Mutating a helical minibinder against PasA

The target was PasA, a protein from Atopomonas, and the sequence used may represent a single domain of it.

Target sequence: MANEPYTRTNQKMYFAGLVLEQWRQSEAKPAPNQPALEQSLREAALFHLHGAALALGQEIASYYRLPIATADRVSSLVSKHNLEQHPGAELAELVEILYAEDSWLKALVTHYEALQRPVQPSALNKIDPAVQLIGRSSEQEDAAPLARETLSEWREQLKQLIMRLREGLNEW

Starting binder, 66 residues: NNIEIIIRLLKFIVRDLKRLRRLLKRLAEVGDSGSDEAEKIRRQIRYVIKFIIYYIESVIKRLAQQ

Structure prediction before any mutation:
């Protein structure tokens, strides 16, 4: 029987690679709208990488015939609660990676989920200057956009994780 | 129930011990002439051992909670 999550995992990893390569090539001859182009490619890469991580979790859950195989978010599928209810070494490794300090997977999920939240346009608010002084932290204005190199590193980490966990899922 | 989970964990331990035995045999067969293949097999052995330890610790934890 074909494993649909297996195909989705491969497809999402392939799409992320295409997007990151297009981004890399665009840097050689930057367009006048390069920042907008890079944001579009950044969001596409995040979407595909998050989708691959989700599909990997679904692949593991489906192999063991777990009811959580239909979860639609990495954070819902890869959780300490699900691990307690369904102990398994592959799921345990995903939980370990996601909950680790300075986790690349946590960062990936966090950045992807940030794209899902509504953005409040500051121009529409006409905010009281006093509120702006109190809530204006220069640290938030210092945040750099997620770099292509970081997304490429996350893709490599995810590729290695997929390869490792799939070795346990193959018939021996 | 907890006993069913413990039995499943024990079955995973047996499965992975059999996998470990096969990997050790494969490593002996490859020797120095397959250094890249030997390194791959050694990584797989470390990973299988990590999984076996996880399963054993999980059994112990659940038994201690009874």
């Amino acid at each position: 029987m074909a494993n649909e999550p297996y195909t989705r995992t491969n497809q999402k990893m392939y799409f992320a690679g295409l997007v990151l390569e297009q981004w890399r090539q665009s840097e050689a001859k930057p367009a006048p709208n390069q920042p907008a182009l890079e944001q579009s490619l950044r969001e596409a890469a995040l979407f595909h990488l998050h989708g691959a991580a989700l599909a990997l979790g679904q692949e593991i859950a489906s192999y063991y015939r777990l009811p959580i195989a239909t979860a639609d978010r990495v954070s819902s599928l890869v959780s300490k609660h699900n691990l307690e209810q369904h102990p398994g070494a592959e799921l345990a490794e995903l939980v370990e990676i996601l909950y680790a300090e300075d986790s690349w997977l946590k960062a990936l999920v966090t950045h992807y989920e940030a794209l899902q939240r509504p953005v409040q346009p500051s121009a529409l608010n006409k905010i009281d200057p006093a509120v702006q002084l109190i809530g204006r932290s220069s640290e938030q204005e210092d945040a750099a956009p997620l770099a292509r190199e970081t997304l490429s590193e996350w893709r490599e980490q995810l590729k290695q994780l997929i390869m490792r966990l799939r070795e346990g899922l193959n018939e021996w | 129930n907890n006993i069913e989970i413990i039995i499943r964990l024990l079955k995973f331990i047996v499965r992975d011990l059999k996998r470990l035995r096969r990997l050790l045999k494969r490593l002996a067969e490859v020797g120095d002439s397959g250094s890249d293949e030997a390194e791959k097999i050694r990584r797989q052995i470390r990973y299988v051992i990590k999984f076996i330890i996880y399963y054993i610790e999980s059994v112990i934890k659940r038994l201690a909670q009874q």

The site on PasA comprised Y63 and Y64, a stretch from L83 to E96, and the end of the chain from R164 to W172. It was mostly helical and rich in glutamate, with loops supplying P87, G88, N170 and W172. All structures and binding effects described here were computed, not measured.

The binder presented two helices. On the first, I5 lay against target P87, F12 and R15 met target Y64, and R19 and L23 reached target W172. On the second, F51, Y54 and Y55 covered target G88, A89 and A92, flanked by the binder's Q44, Y47, K50 and R62. Each design was made by mutating the incumbent, the best binder so far, and was compared with it.

Design 1. With Y54F and R62M, both on helix 2, predicted affinity came out about even with the incumbent. Y54 had covered target G88, A89 and A92 and hydrogen-bonded to the G88 backbone; phenylalanine, lacking the hydroxyl, rested on target P87. Methionine lost R62's salt bridge and backbone hydrogen bond to target E84. The pose shifted, trading several other contacts for new ones at target Y63 and R65, which may have offset the losses.

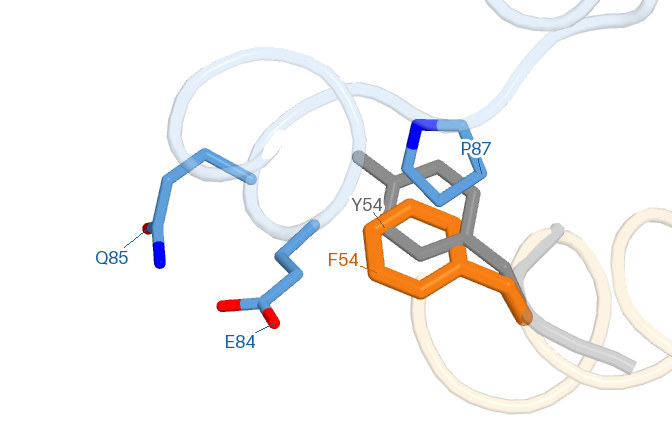
Y54F near target E84, Q85 and P87, with the old binder laid onto the new pose, the old side chain gray, the new one orange and target residues blue. In every panel, a dashed line is a polar contact in that particular model; only those that persist from model to model count as bonds in the text.

Design 2. F51M, on helix 2, gave a binder predicted to be on par with the incumbent. Methionine packed against target A89 as phenylalanine had, suggesting that a flexible hydrophobic chain could stand in for the ring. The salt bridge from binder K50 to target E96 disappeared at no evident net cost.

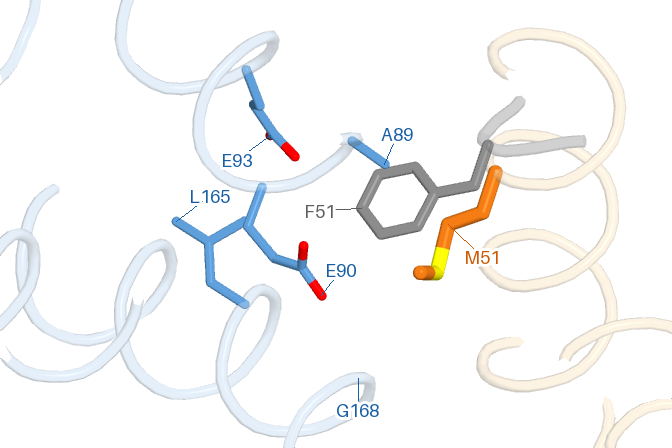
F51M near target A89, E90 and E93.

Design 3. R62W was predicted to be a large impairment. Arginine had held target E84 by both side chain and backbone, and with tryptophan the complex could not be modelled reliably. Since design 1 had tolerated methionine here, the rigid bulk of the indole may have mattered more than the lost charge.

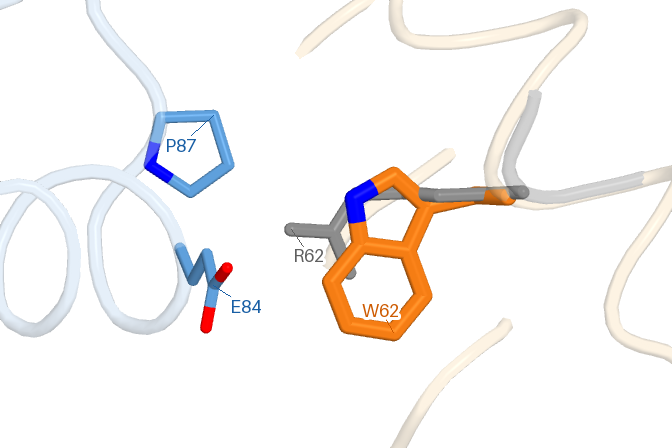
R62W near target E84 and P87.

Design 4. The modelled affinity of L9F with Y47H fell far behind the incumbent's. L9, on helix 1, had only grazed target P87, while Y47, on helix 2, had lain against target E93 and R164. No dependable pose emerged. Crowding by phenylalanine or the shorter reach of histidine could have been responsible.

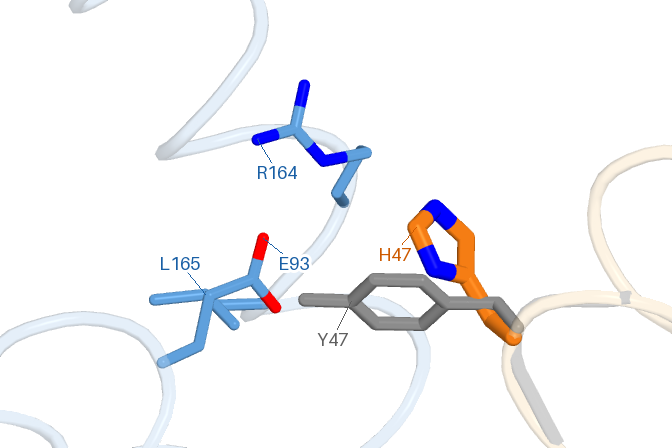
Y47H near target E93, R164 and L165, laid onto the earlier pose.

Design 5. Y54N was expected to bind much more loosely, and its placement was uncertain. Glycine and alanine leave a shallow surface that a flat ring can cover well. The small, polar asparagine probably could not replace tyrosine's packing over target G88, A89 and A92.

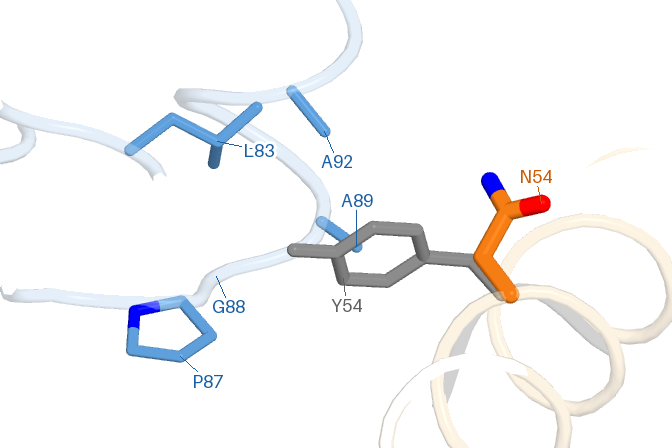
Y54N near target G88, A89 and A92, laid onto the earlier pose.

Design 6. For R19L with K50H, the prediction was a severe impairment. R19, on helix 1, had hydrogen-bonded to the backbone of target G168 and leaned on W172; K50, on helix 2, had paired with target E96. Both mutations replaced long cations facing an acidic site, and no convincing pose remained to separate their effects.

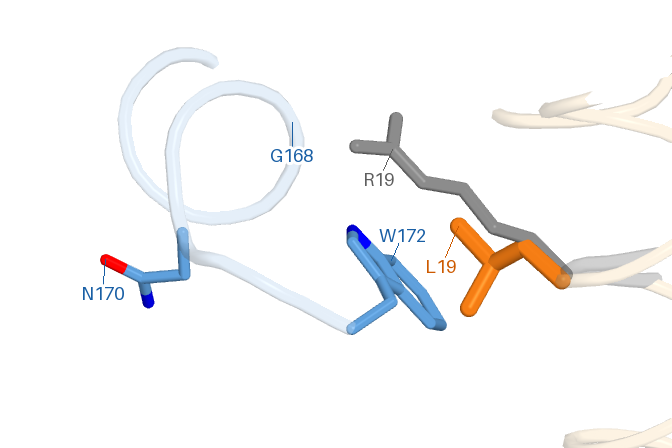
R19L near target G168, N170 and W172, laid onto the earlier pose.

Design 7. L9I with L23V, both on helix 1, came out level in predicted affinity. The leucines had brushed target P87 and packed on target W172, respectively, whereas neither replacement kept a steady contact. The binder adopted a different pose, so this tie said little about how the original one would accommodate them.

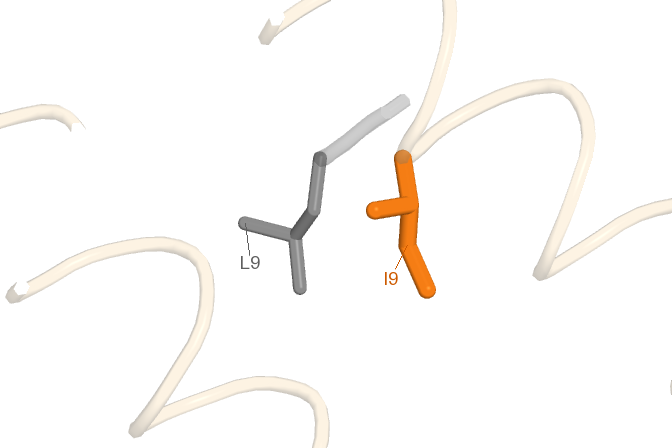
L9I, with the old binder laid onto the new pose and no target residue close enough to draw.

Design 8. R19L alone was predicted to bind more loosely than the incumbent. Leucine touched target E171 but gave up the contacts with G168 and W172, and its side chain cannot donate a hydrogen bond. The penalty was smaller than in design 6, suggesting that K50H had added to that loss.

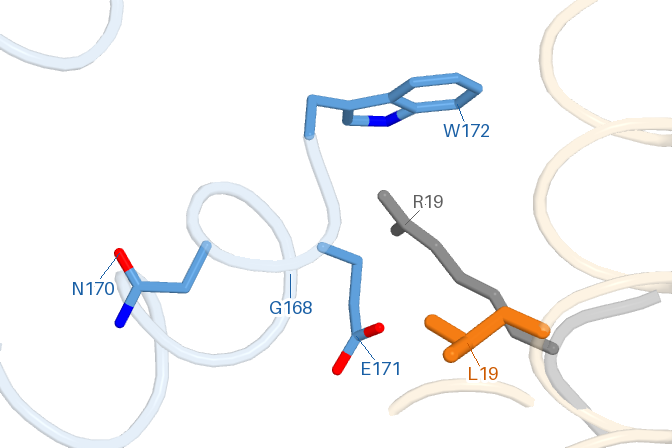
R19L near target G168, E171 and W172.

Design 9. L9Y with R15M was a large setback in the predictions, with no trustworthy pose. On helix 1, the pair put a bulky ring where leucine had skimmed target P87 and removed the guanidinium group that hydrogen-bonded to target Y64. Either change might have unseated the helix.

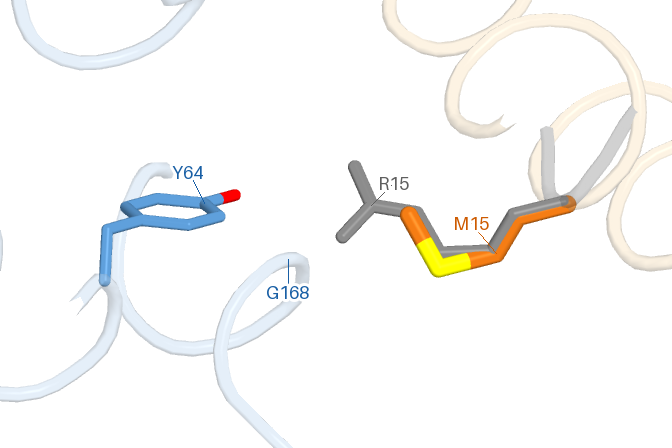
R15M near target Y64 and G168, laid onto the earlier pose.

Design 10. The computed affinity of R8Q, on helix 1, trailed the incumbent's by a wide margin, and the binder found no clear placement. R8 had scarcely reached target Q85, so its contacts did not explain the result. Longer-range attraction to the acidic site was one possibility.

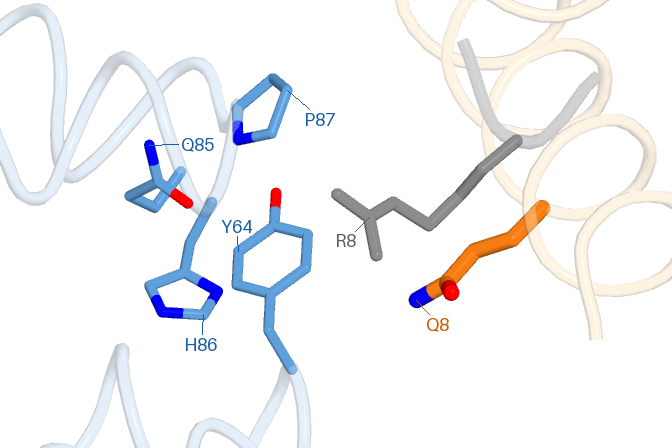
R8Q near target Y64, Q85, H86 and P87.

Design 11. R15M with Q44K was modelled as a far weaker binder, without a reliable pose. R15 had hydrogen-bonded to target Y64, and Q44, on helix 2, to target E167. Lysine might in principle have suited that glutamate. R15M was shared with design 9, which cast suspicion on it, but it was never tested alone.

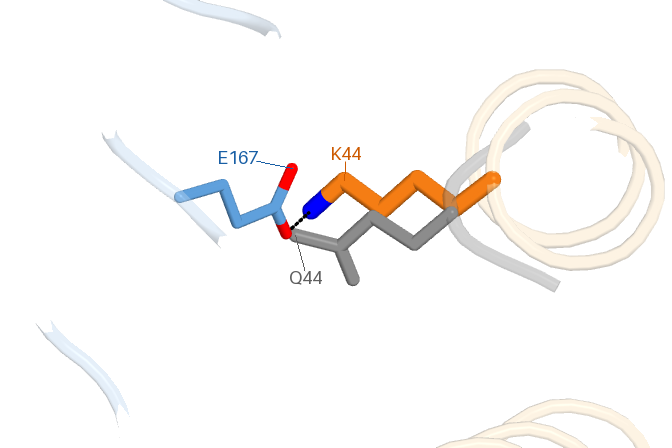
Q44K near target E167.

Design 12. F12Y with Y47R was a predicted improvement and became the incumbent. Y12, on helix 1, packed against target Y64 as phenylalanine had. R47 kept the packing on target R164 and added a hydrogen bond to its backbone and a salt bridge to target E93. These bonds plausibly outweighed the closeness of two arginines, although neither mutation was isolated.

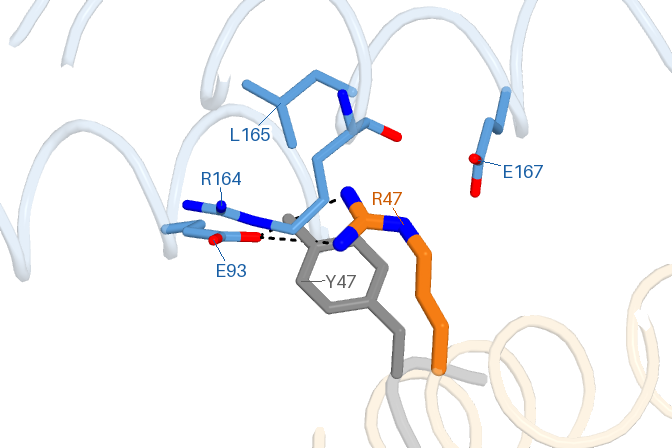
Y47R near target E93, R164, L165 and E167.

Design 13. R26E with R47E roughly matched the new incumbent in predicted affinity. Position 26, on helix 1, made no lasting contact before or after. E47 reversed the arginine's relationships, pairing with target R164 while sitting near the like-charged E93. Binder R19 and R22 also gained salt bridges to target E171. With opposite charges side by side, this patch appeared able to accept either sign.

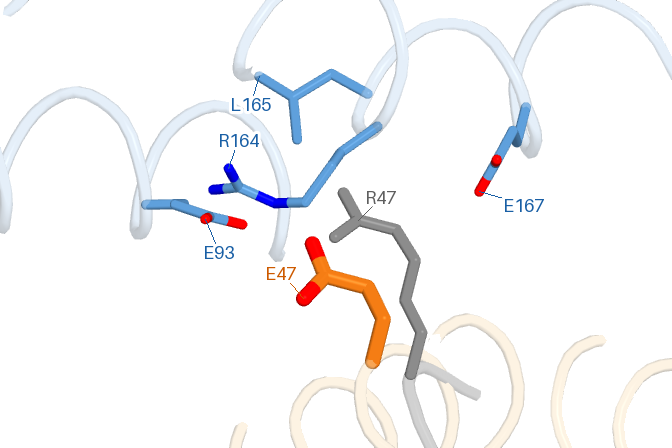
R47E near target E93, R164, L165 and E167.

Design 14. R47M was expected to bind far less tightly, and no firm pose was found. Methionine kept much of arginine's length but could neither pair with target E93 nor donate a hydrogen bond to the R164 backbone. Given that tyrosine and glutamate had also served, the position seemed to need a polar tip.

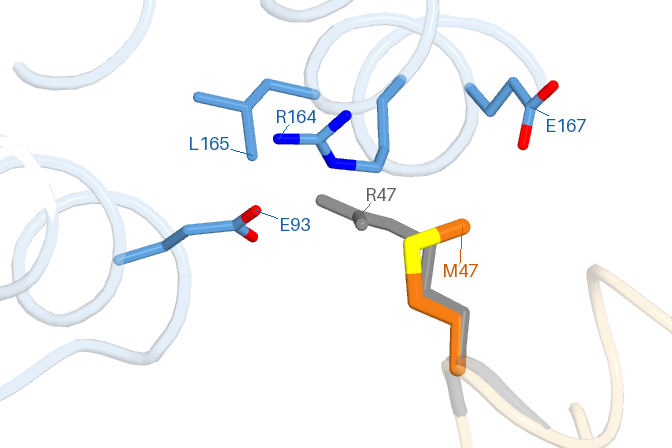
R47M near target E93, R164 and L165, laid onto the earlier pose.

Design 15. Y54R brought a large predicted impairment. Arginine retained contact with target A92 and formed a salt bridge to E96, and binder R15 gained packing on target Y64, but tyrosine's hold on G88 and A89 was gone. A new ion pair was apparently a poor exchange for a ring lying over small residues.

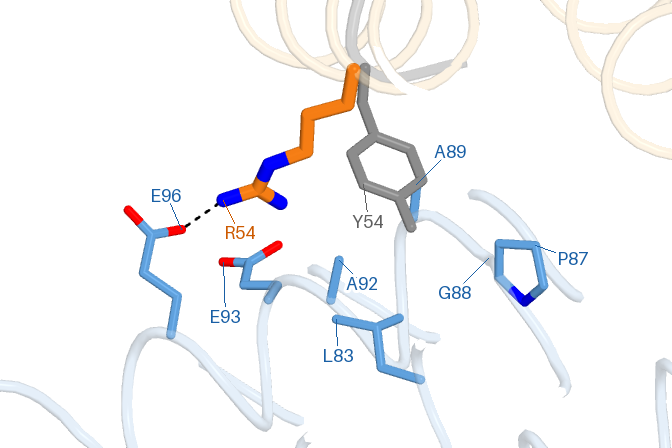
Y54R near target G88, A89, A92 and E96.

Design 16. The predicted affinity of Q44A with F51W came out behind. Q44 now touched target E167 only lightly, as did alanine. Tryptophan kept target A89 but exchanged E90 for G168, and binder R47 gained a salt bridge to E167. The larger ring may have fitted less well, though the lost glutamine could also have contributed.

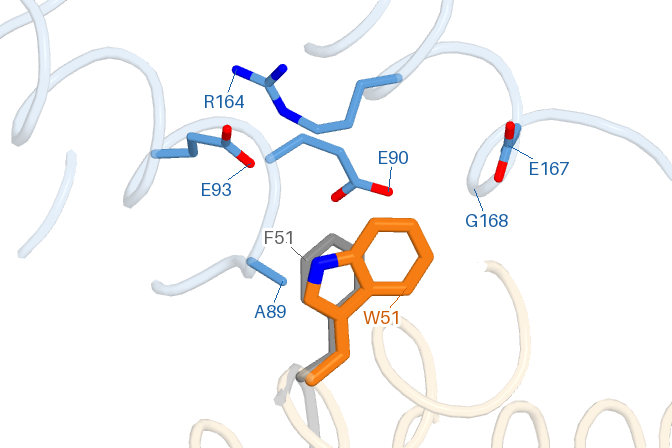
F51W near target A89, E90 and G168.

Design 17. S58E, on helix 2, was predicted to bind more tightly and became the incumbent, retaining F12Y and Y47R. Serine had made no persistent contact, whereas the longer glutamate packed against target P87. It also approached target E84, a like charge. The added packing may have outweighed that repulsion, perhaps helped by the binder's nearby K61 and R62.

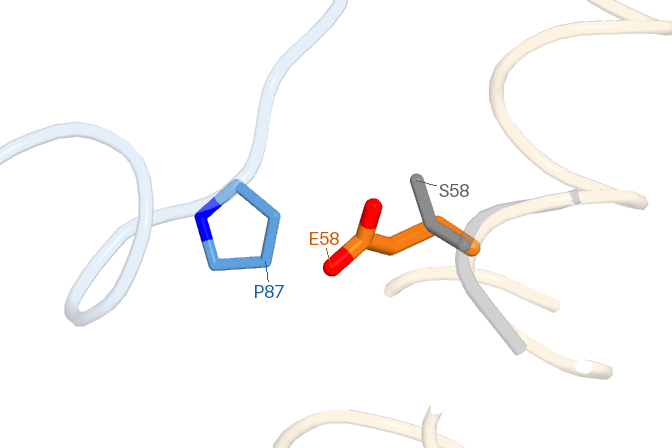
S58E near target P87.

Design 18. L9Y alone was computed to be a major impairment. In the incumbent, L9 packed on target P87; tyrosine made no stable contact, and the binder moved to a different pose. Together with designs 4 and 9, this suggested too little room for an aromatic ring. It also meant that design 9 was weak evidence against R15M.

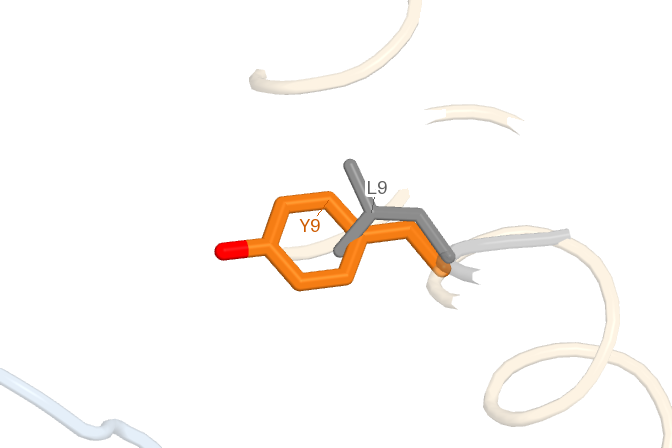
L9Y, with the old binder laid onto the new pose and no target residue close enough to draw.

Design 19. R47Y with Y54H finished far behind in modelled affinity. Y47 packed on target E93 and R164 and hydrogen-bonded to E93, but lacked arginine's salt bridge and backbone bond. H54 kept target A89 and bonded to the P87 backbone while losing G88 and A92. Binder R62 also lost its salt bridge to target E84. Both mutations probably contributed, in unknown shares.

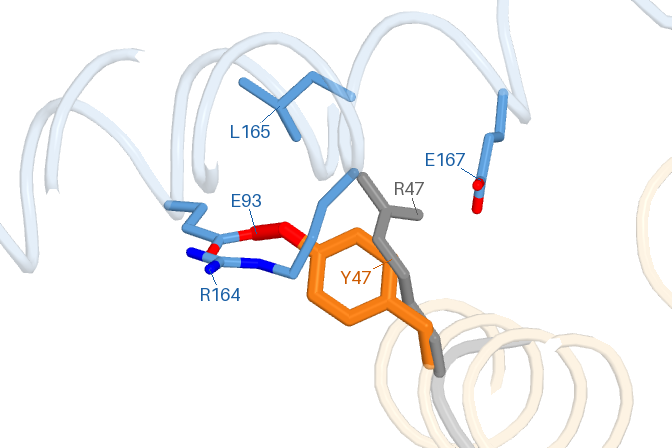
R47Y near target E93, R164, L165 and E167.

The best binder overall was design 17, carrying F12Y, Y47R and S58E. It was predicted to bind far better than the starting sequence, with a confidently modelled interface.

Final binder: NNIEIIIRLLKYIVRDLKRLRRLLKRLAEVGDSGSDEAEKIRRQIRRVIKFIIYYIEEVIKRLAQQ

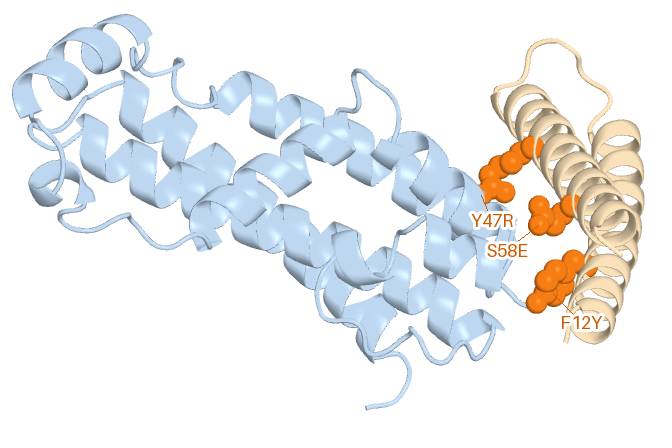
The final complex, with the target pale blue, the binder pale orange and side chains that differ from the start as orange spheres.

The predictions favored a hydrophobic center on helix 2, with binder F51, Y54 and Y55 covering target G88, A89 and A92. Position 54 did best with tyrosine, or phenylalanine in a shifted pose, while asparagine and arginine were costly. Position 51 accepted phenylalanine or methionine. Target P87 was surrounded by binder I5, L9, E58 and R62, with an aliphatic side chain preferred at 9 and glutamate preferred over serine at 58.

Around that center, the models favored long polar side chains. Binder position 47 suited a charged residue between target E93 and R164, with arginine in the best design and glutamate a possible alternative. Binder K61 and R62 paired with target E84, and Q44 hydrogen-bonded to target E167. On helix 1, Y12 and R15 held target Y64, R19 bonded to target Y63 and the G168 backbone, and R19 and R22 lay against target W172. Binder R8 was worth keeping despite its sparse contacts.

The predictions argued against aromatic bulk at binder position 9, tryptophan at 62, glutamine at 8, and the nonpolar replacements tried at 19 and 47. Histidine at 47, 50 or 54, methionine at 15, lysine or alanine at 44 and tryptophan at 51 appeared only in losing pairs and remained suspect. Added contacts were favored when the aromatic cover over target G88, A89 and A92 stayed intact.